A tryptophan, the bulkiest side chain a protein can offer, sat in one of the helices of our site, near a loop carrying a leucine, a proline and a pair of acidic residues. The target was a DinB-like domain-containing protein from Paenibacillus, and the binder was a 71-residue minibinder.

Here is the target: MEKRSIDRLEGFVQAIPAKIEQLGCEHMRVPRSEGKWSRLQILGHLCDSAIHNLIRFIDAQHTSGRYTVTSYNQDAWVVAQRYETASVEEVLALWESVNLSILRVISSIPEESLSSSQVLLPDGEIRTLLWLVDDYVEHLNHHLRQILDVD

And here is the starting binder: VLTPEDFDAIEAHAERALREAERARAEGLSPTAAQQEERLRIFLRRLRERRAAGATTIDEEDKALLRGLLQ

Predicted structure:
């Protein structure tokens, strides 16, 4: 299961930059509808998600007992990062770099640690670190499909 | 089974998230801030009631109130 998520993430990092470049800057910046993020803002959100999850994947391995997962204000982050007017090239480079870091980290987690390390979610669910890794990749896939207009 | 420490962490997170949602609403930064604020208020009220009653778990309905906060 963890190996499948690592393979999926590696595949995204290899394939997605070229696909984003093919969409072009104007398409990435076009508002999708009132109140919704542009494709560039969605990509920026994926950078923010990667940053927060990189911290979680590292810290969960070094916490006695259950690692408490905290949420963050996604809209405030997208605004503070100024993704709406950022360079598509710069945001894509950030996305790629942070996900390469995630790949190094999750590939190095001992299999026993993935199944034995527990995380406490904001809603009170108790899950494994493996679940958190799988959830990250699924969330990434969901948003990449939105950017690329894939069902 | 949730420990008292687990409940403390869940409550503290919800309180912080509520303050952040209130700020986001006041600043006009998030179109979903009002909905998140309402969900967090309901979750906190129910959490405190269930803690007072000696609960050791959180119901699926209550967990659903916080769907999406993890991402």
């Amino acid at each position: 299961m963890e190996k499948r998520s690592i393979d999926r993430l590696e595949g995204f990092v290899q394939a997605i930059p070229a696909k984003i470049e093919q969409l072009g800057c104007e398409h990435m910046r076009v508002p999708r509808s009132e109140g919704k993020w542009s494709r560039l803002q969605i990509l920026g959100h994926l950078c923010d998600s990667a940053i927060h999850n990189l911290i979680r994947f590292i810290d969960a391995q070094h916490t006695s007992g259950r690692y408490t997962v905290t949420s963050y204000n996604q809209d405030a982050w997208v605004v503070a990062q100024r993704y709406e007017t950022a360079s598509v090239e710069e945001v894509l480079a950030l996305w790629e770099s942070v996900n390469l870091s995630i790949l190094r980290v999750i590939s190095s987690i001992p299999e026993e640690s993935l199944s034995s390390s527990q995380v406490l979610l904001p809603d009170g669910e108790i899950r494994t670190l493996l679940w958190l890794v799988d959830d990250y990749v699924e969330h990434l896939n969901h948003h990449l499909r939105q950017i690329l207009d894939v069902d | 089974v949730l420990t008292p420490e687990d409940f403390d962490a869940i409550e503290a997170h919800a309180e912080r998230a509520l303050r952040e949602a209130e700020r986001a609403r006041a600043e006009g930064l998030s179109p979903t801030a009002a909905q998140q604020e309402e969900r967090l208020r309901i979750f906190l009220r129910r959490l405190r009631e269930r803690r007072a009653a000696g609960a050791t778990t959180i119901d699926e309905e209550d967990k659903a109130l916080l769907r999406g906060l993890l991402q």

Every structure and binding effect you will hear about was computed, and none was observed in an experiment. Each swap was made in the binder, and each design was compared with the incumbent, the best one up to that point.

We began with Leu2Phe. Put simply, it was predicted to make the binder stick far less tightly. Leu2, in the loop before the first helix, had rested against the target's Ile126. With phenylalanine, the complex could not be modelled reliably. Perhaps the rigid ring did not fit where leucine had.

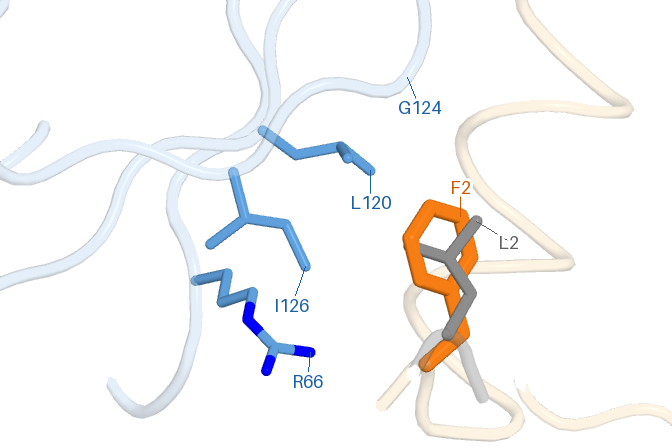
Leu2Phe near the target's Arg66, Leu120, Gly124 and Ile126, with the old side chain gray, the new one orange and target residues blue. In every panel, a dashed line is a polar contact in that particular model; a bond that most other predictions lack is treated as absent in the text.

Predicted affinity following Arg16Asp and Ser30Glu turned out lower. Arg16, in the first helix, had only grazed the target's Thr70, and aspartate found no lasting partner. Ser30, in a loop, had hydrogen-bonded to the target's Asp75, whereas glutamate set one negative charge beside another. Repulsion was a plausible cause, though the swaps were not separated.

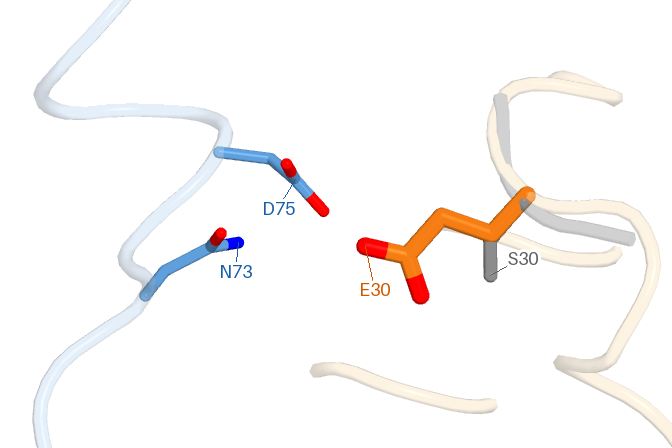
Ser30Glu beside the target's Asn73 and Asp75, with the old binder laid onto the new pose.

Against the target, the Phe43Arg form performed far worse than the incumbent in the prediction. Phe43, in the second helix, had just brushed the target's Pro122 and Asp123, and the variant had no dependable placement. So light a contact hardly explained the loss. The ring may have been supporting the binder's own fold.

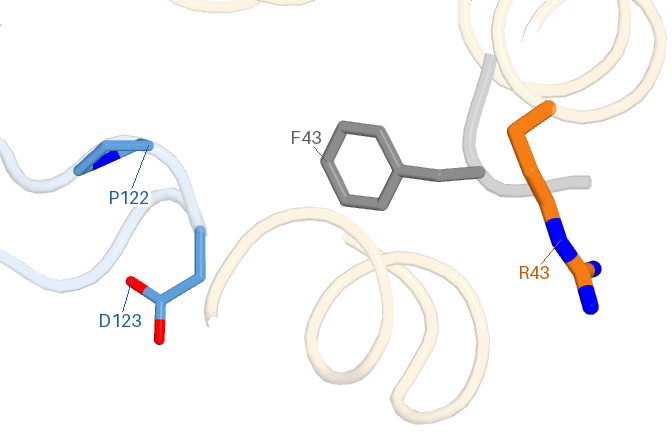
Phe43Arg near the target's Pro122 and Asp123.

Following Asp6Met and His13Val, modelled binding was sharply reduced. In the first helix, Asp6 had formed a salt bridge with the target's Arg66, and His13 had hydrogen-bonded to its Ser71. Neither new side chain could offer those polar interactions, and no trustworthy complex emerged. Either loss might have been responsible.

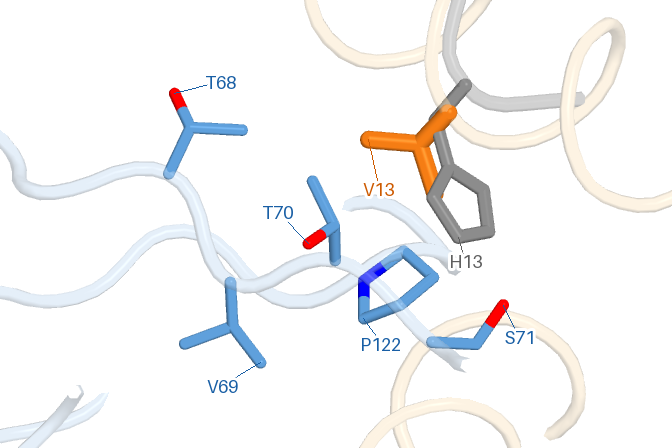
His13Val by target residues Thr68 through Ser71 and Pro122, with the variant laid onto the earlier design's pose.

Honestly, the design with Thr32Arg and Leu69Phe looked like an improvement in the model. Thr32, in the second helix, had scarcely reached the target's Asp75, but the long, positive arginine made a salt bridge with it. Position 69, in the binder's tail, skimmed the target's Ser71 before and after. The bridge seemed the likelier contributor, and both swaps were carried forward.

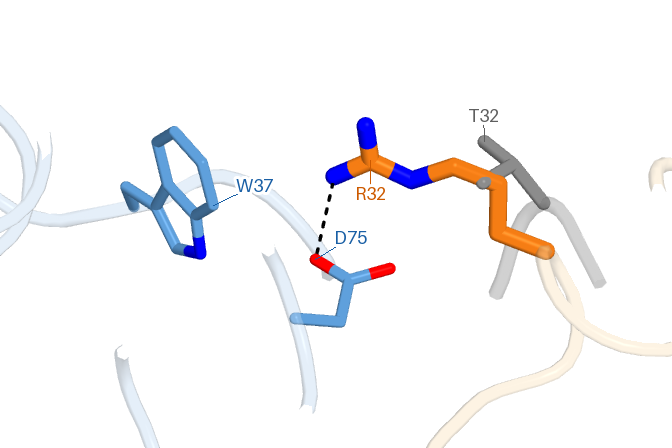
Thr32Arg with the target's Trp37 and Asp75.

Put simply, Ile58Val with Leu70Phe was predicted to tighten binding. Loop position 58 stayed at the fringe of the target's Asp123 and Gly124. In the tail, Phe70 kept leucine's backbone hydrogen bond to the target's Arg56 and its contacts with Val69, Leu121 and Trp131, while also pressing against Arg56, Ser71 and Pro122. Fuller coverage of this largely hydrophobic patch may have helped. Both swaps joined the incumbent.

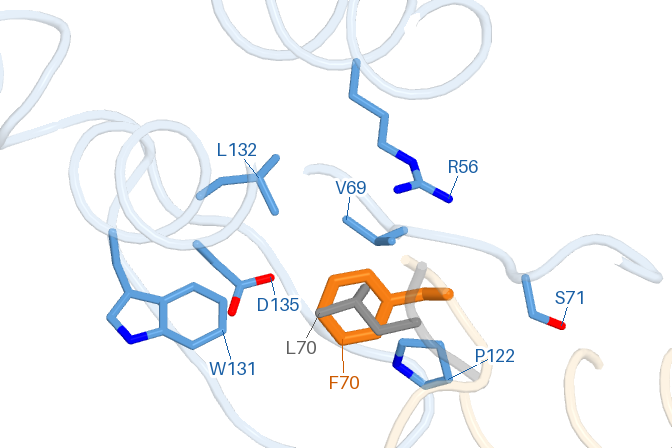
Leu70Phe among the target's Arg56, Val69, Ser71, Pro122 and Trp131.

Computed affinity following Lys63Glu came out lower. In the third helix, lysine had lain along the target's Asp123 and Glu125, forming a salt bridge with the latter. Glutamate stayed in contact but brought a like charge. The binder's Val58 settled closer and its Glu60 no longer crowded Glu125, yet this apparently did not make up for the reversal.

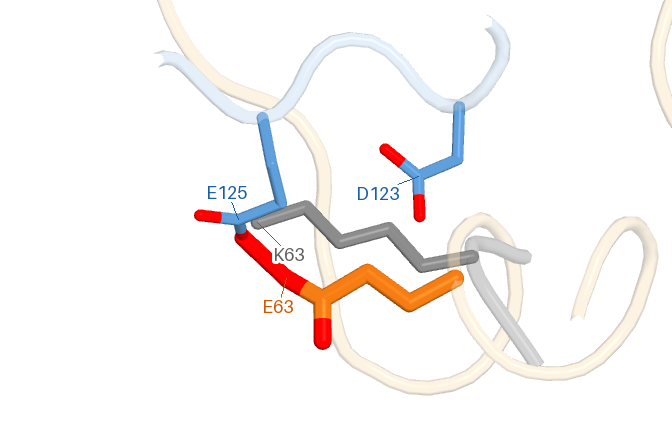
Lys63Glu facing the target's Asp123 and Glu125.

The form with Phe69Leu and Phe70Leu was predicted to perform worse than the incumbent. Position 69 remained peripheral, while Leu70 lost the ring's contact with the target's Trp131 and Ser71 and its packing against Arg56. That suggested the rings were useful here, without telling us which mattered more.

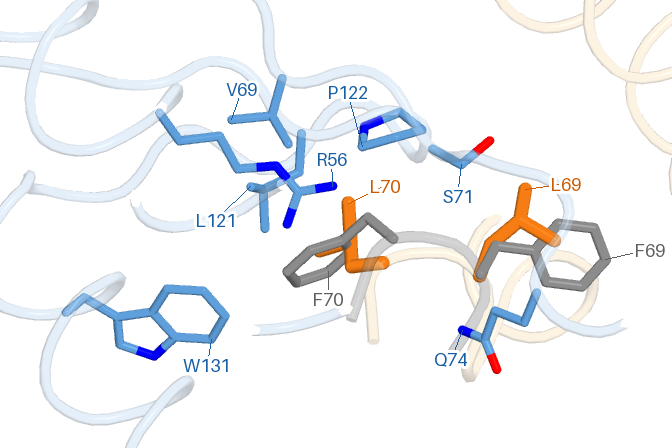
Phe69Leu and Phe70Leu near the target's Arg56, Ser71, Gln74, Pro122 and Trp131.

Following Leu2Ile and Leu29Thr, predicted binding was reduced. Isoleucine, which branches closer to the backbone, met the target's Gly124 instead of Ile126. In the loop at position 29, threonine gave up leucine's faint contact with the target's Asp75 and Val79. Leucine's shape may have suited either spot better.

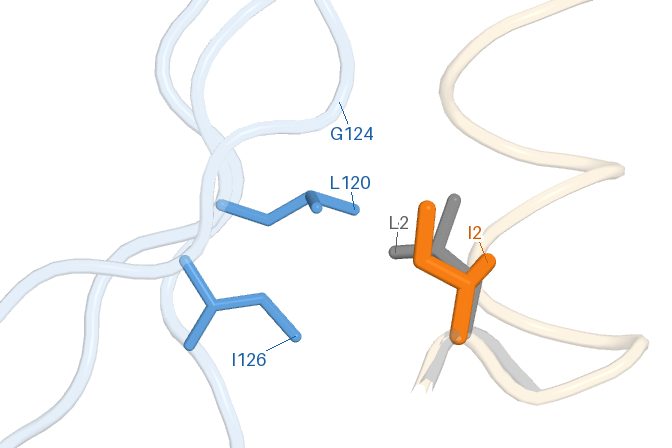
Leu2Ile near the target's Leu120, Gly124 and Ile126.

The design with Ile10Trp and Glu20Thr looked, computationally, like a long step backward. Both positions lay in the first helix, where Ile10 had nestled against the target's Leu120 and Gly124, and Glu20 had hardly met its Asn73. The variant could not be placed with confidence. Crowding by tryptophan was the natural suspect, though unproven.

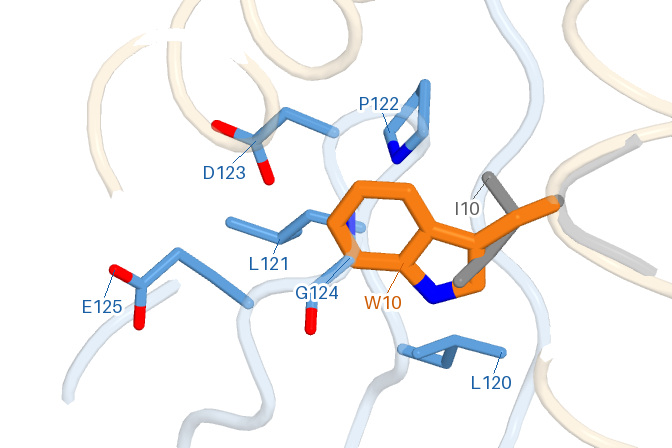
Ile10Trp beside target residues Leu120 through Glu125, with the variant laid onto the earlier design's pose.

Put simply, Val1Glu with His13Asn was expected to make the binder stick more tightly. The first residue remained on the margin of the target's Arg66 and Ile126. Asn13 gave up histidine's packing but hydrogen-bonded to the backbone of the target's Val69 and Ser71, a job that suits a small amide. Elsewhere, the binder's Gln36 gained a hydrogen bond to the target's Asn73, while its Ser30 let go of Asp75. Credit was hard to assign, and both swaps stayed.

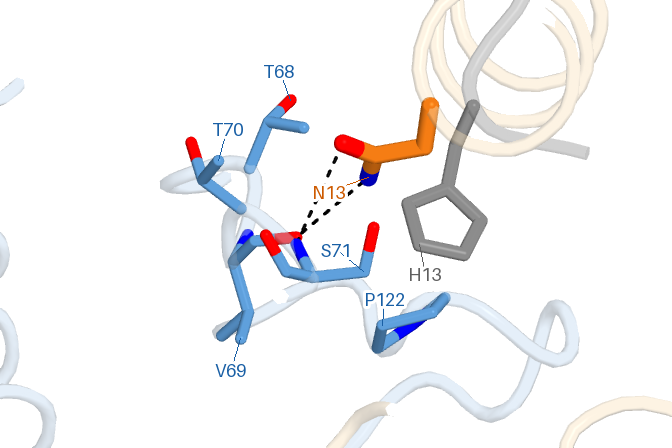
His13Asn alongside target residues Thr68 through Ser71 and Pro122.

Modelled affinity following Phe69Met turned out higher. In the incumbent, Phe69 had come to lie against the target's Asn73, with a backbone hydrogen bond to Tyr72. Methionine made only glancing contact, so its own interactions did not explain the gain. Its flexibility may have let other residues settle, since the binder's Gly68 gained a backbone hydrogen bond to the target's Gln74, and Asn13 traded its bond to Val69 for closer contact with Thr70 and Ser71. This became the incumbent.

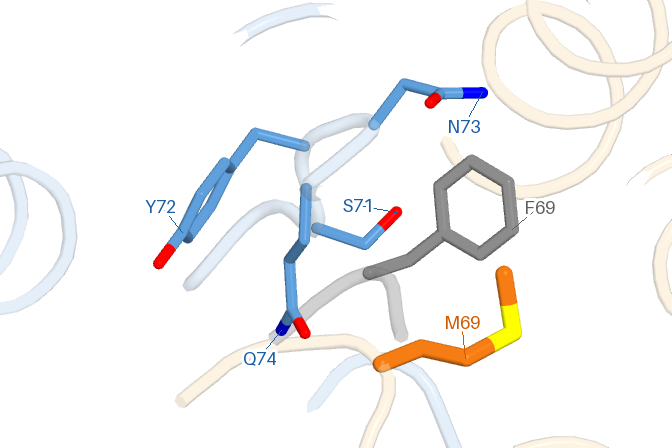
Phe69Met near the target's Ser71, Tyr72, Asn73 and Gln74.

Against the target, the form with Ala17Asp and Gly68Ala was computed to fare far worse. Asp17, in the first helix, gained a hydrogen bond to the target's Ser71. But Ala68 lost glycine's bond to Gln74, and the binder's Gln71 lost its own to the target's Asn53. The tail may have needed glycine's freedom, or the new charge may have been costly.

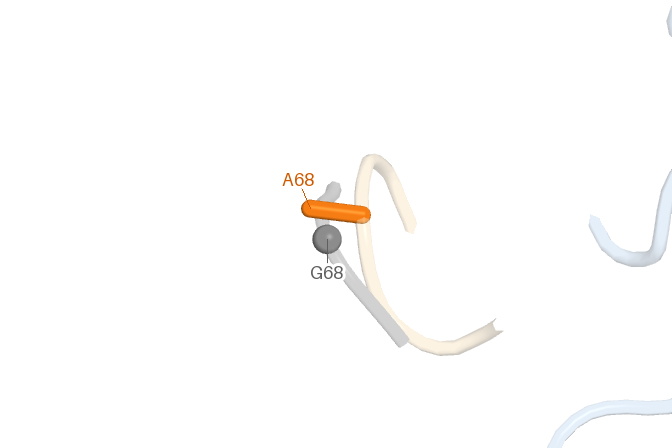
Gly68Ala, with no target residue close enough to be drawn.

Following Asp6Lys and Val58Ile, predicted binding fell steeply. Position 58 stayed peripheral, but lysine, positive like the target's Arg66, could not keep the salt bridge. The binder's Leu2 also left the target's Ile126, and Ile10 moved from Leu120 and Gly124 to Asp123. Losing the charge pair may have unseated this end of the helix.

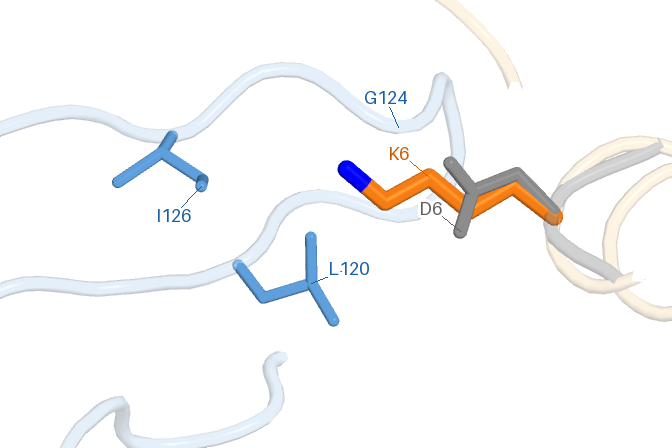
Asp6Lys near the target's Leu120, Gly124 and Ile126, with the old binder laid onto the new pose.

Honestly, Asp6Ile with Glu20Asn looked like a major setback in the model. Isoleucine still touched the target's Leu120, and Asn20 drew closer to its Asn73. Yet the bridge to Arg66 was gone, and the binder's Leu2 and Ile10 again slipped off Ile126 and Leu120. Neutral and positive replacements of Asp6 had now accompanied large losses, pointing to its negative charge, although it was never swapped alone.

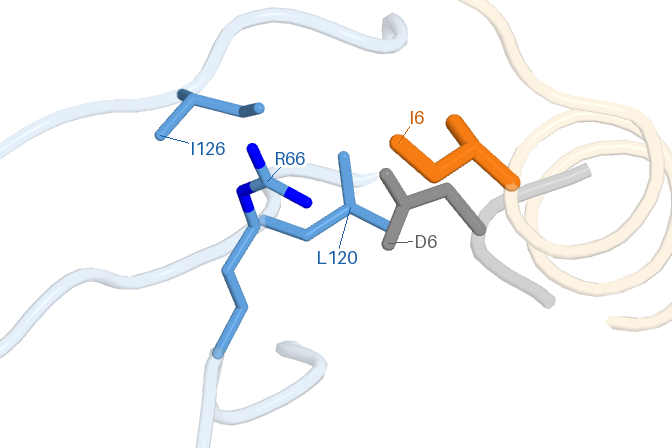
Asp6Ile with the target's Arg66, Leu120 and Ile126.

Put simply, Leu66Met with Phe70Ala left the binder predicted to stick about as before. Met66, in the third helix, kept leucine's contacts with the target's Pro122 and Asp123. Ala70 lost Val69, Leu121 and Trp131, but held on to Pro122 and the backbone bond to Arg56. Either methionine compensated, or the ring mattered less than its contacts implied. The incumbent stayed.

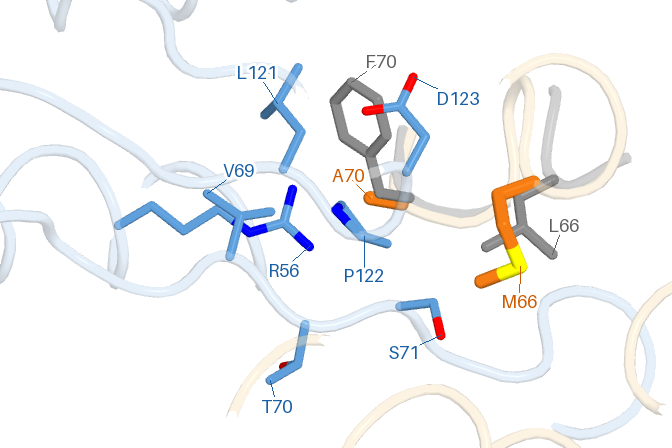
Phe70Ala and Leu66Met near the target's Arg56, Val69, Leu121, Pro122 and Asp123.

Expected affinity following Glu1Val and Phe70Tyr was essentially unchanged. The first residue again made little contact. Tyrosine added a hydrogen bond to the target's Asp135 but lost touch with Trp131, possibly an even trade. Neither swap was kept.

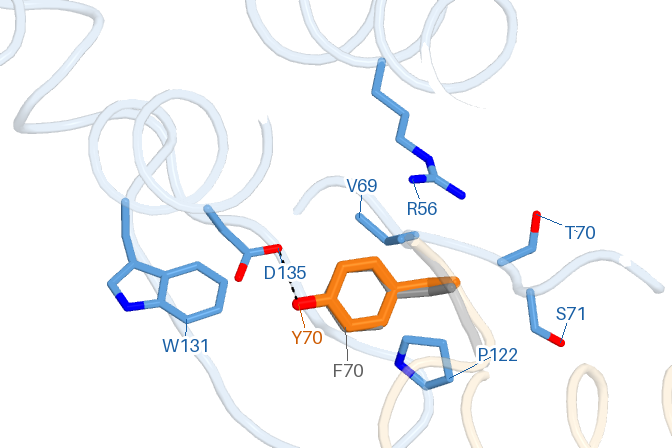
Phe70Tyr among the target's Arg56, Val69, Pro122, Trp131 and Asp135.

The form with Gly68Leu and Phe70Leu performed worse than the incumbent in the prediction. Leu68 preserved the backbone bond to the target's Gln74, so that bond did not require glycine. Leu70 lost the target's Val69 and Trp131, and a new salt bridge from the binder's Arg67 to the target's Asp123 did not rescue the design. Since the alanine design had tolerated losing those contacts, strain at position 68 may have contributed.

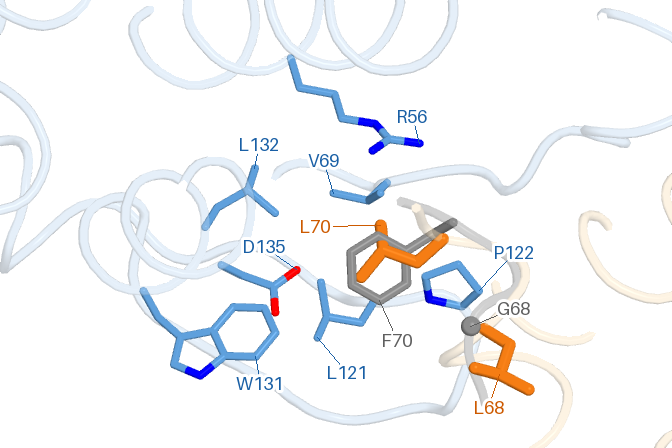
Phe70Leu and Gly68Leu, with the target's Arg56, Val69, Leu121, Pro122 and Trp131.

The best design overall was therefore the one completed by Phe69Met. Relative to the start, it carried Val1Glu, His13Asn, Thr32Arg, Ile58Val, Leu69Met and Leu70Phe. It was predicted to bind far better, with a confidently modelled interface.

Here is its sequence: ELTPEDFDAIEANAERALREAERARAEGLSPRAAQQEERLRIFLRRLRERRAAGATTVDEEDKALLRGMFQ

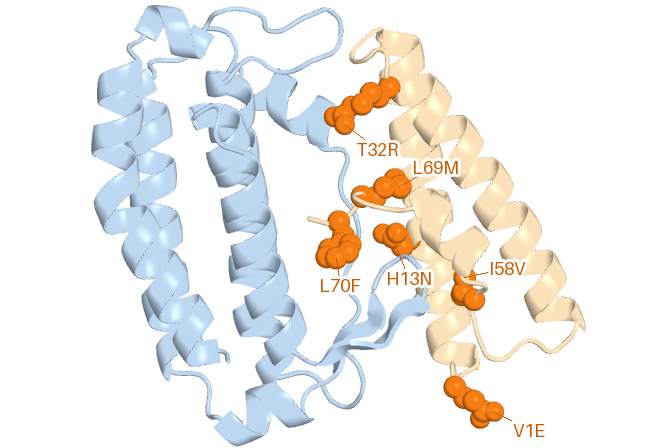
The whole final complex, with the target pale blue, the binder pale orange and the side chains that differ from the start as orange spheres.

So what did this target want? The predictions favored complementary charges: binder Asp6 against the target's Arg66, Arg32 against Asp75, and Lys63 against Glu125. They favored moderately sized hydrophobic side chains, with Leu2 on the target's Ile126, Ile10 on Leu120 and Gly124, and leucine or perhaps methionine at 66 on Pro122. Small polar residues suited position 13, facing the target's Ser71, and position 30, facing Asp75.

In the tail, the predictions favored glycine at 68 and methionine at 69, with binder residues 68, 70 and 71 offering backbone hydrogen bonds. Phenylalanine at 70 covered the patch around the target's Trp131, though designs with tyrosine or alanine kept pace. The things to avoid, by these predictions, were acids facing the target's Asp75 or Glu125, large rings at binder positions 2 and 10, arginine in place of Phe43, and giving up Asp6, remembering that several of these lessons came from paired swaps.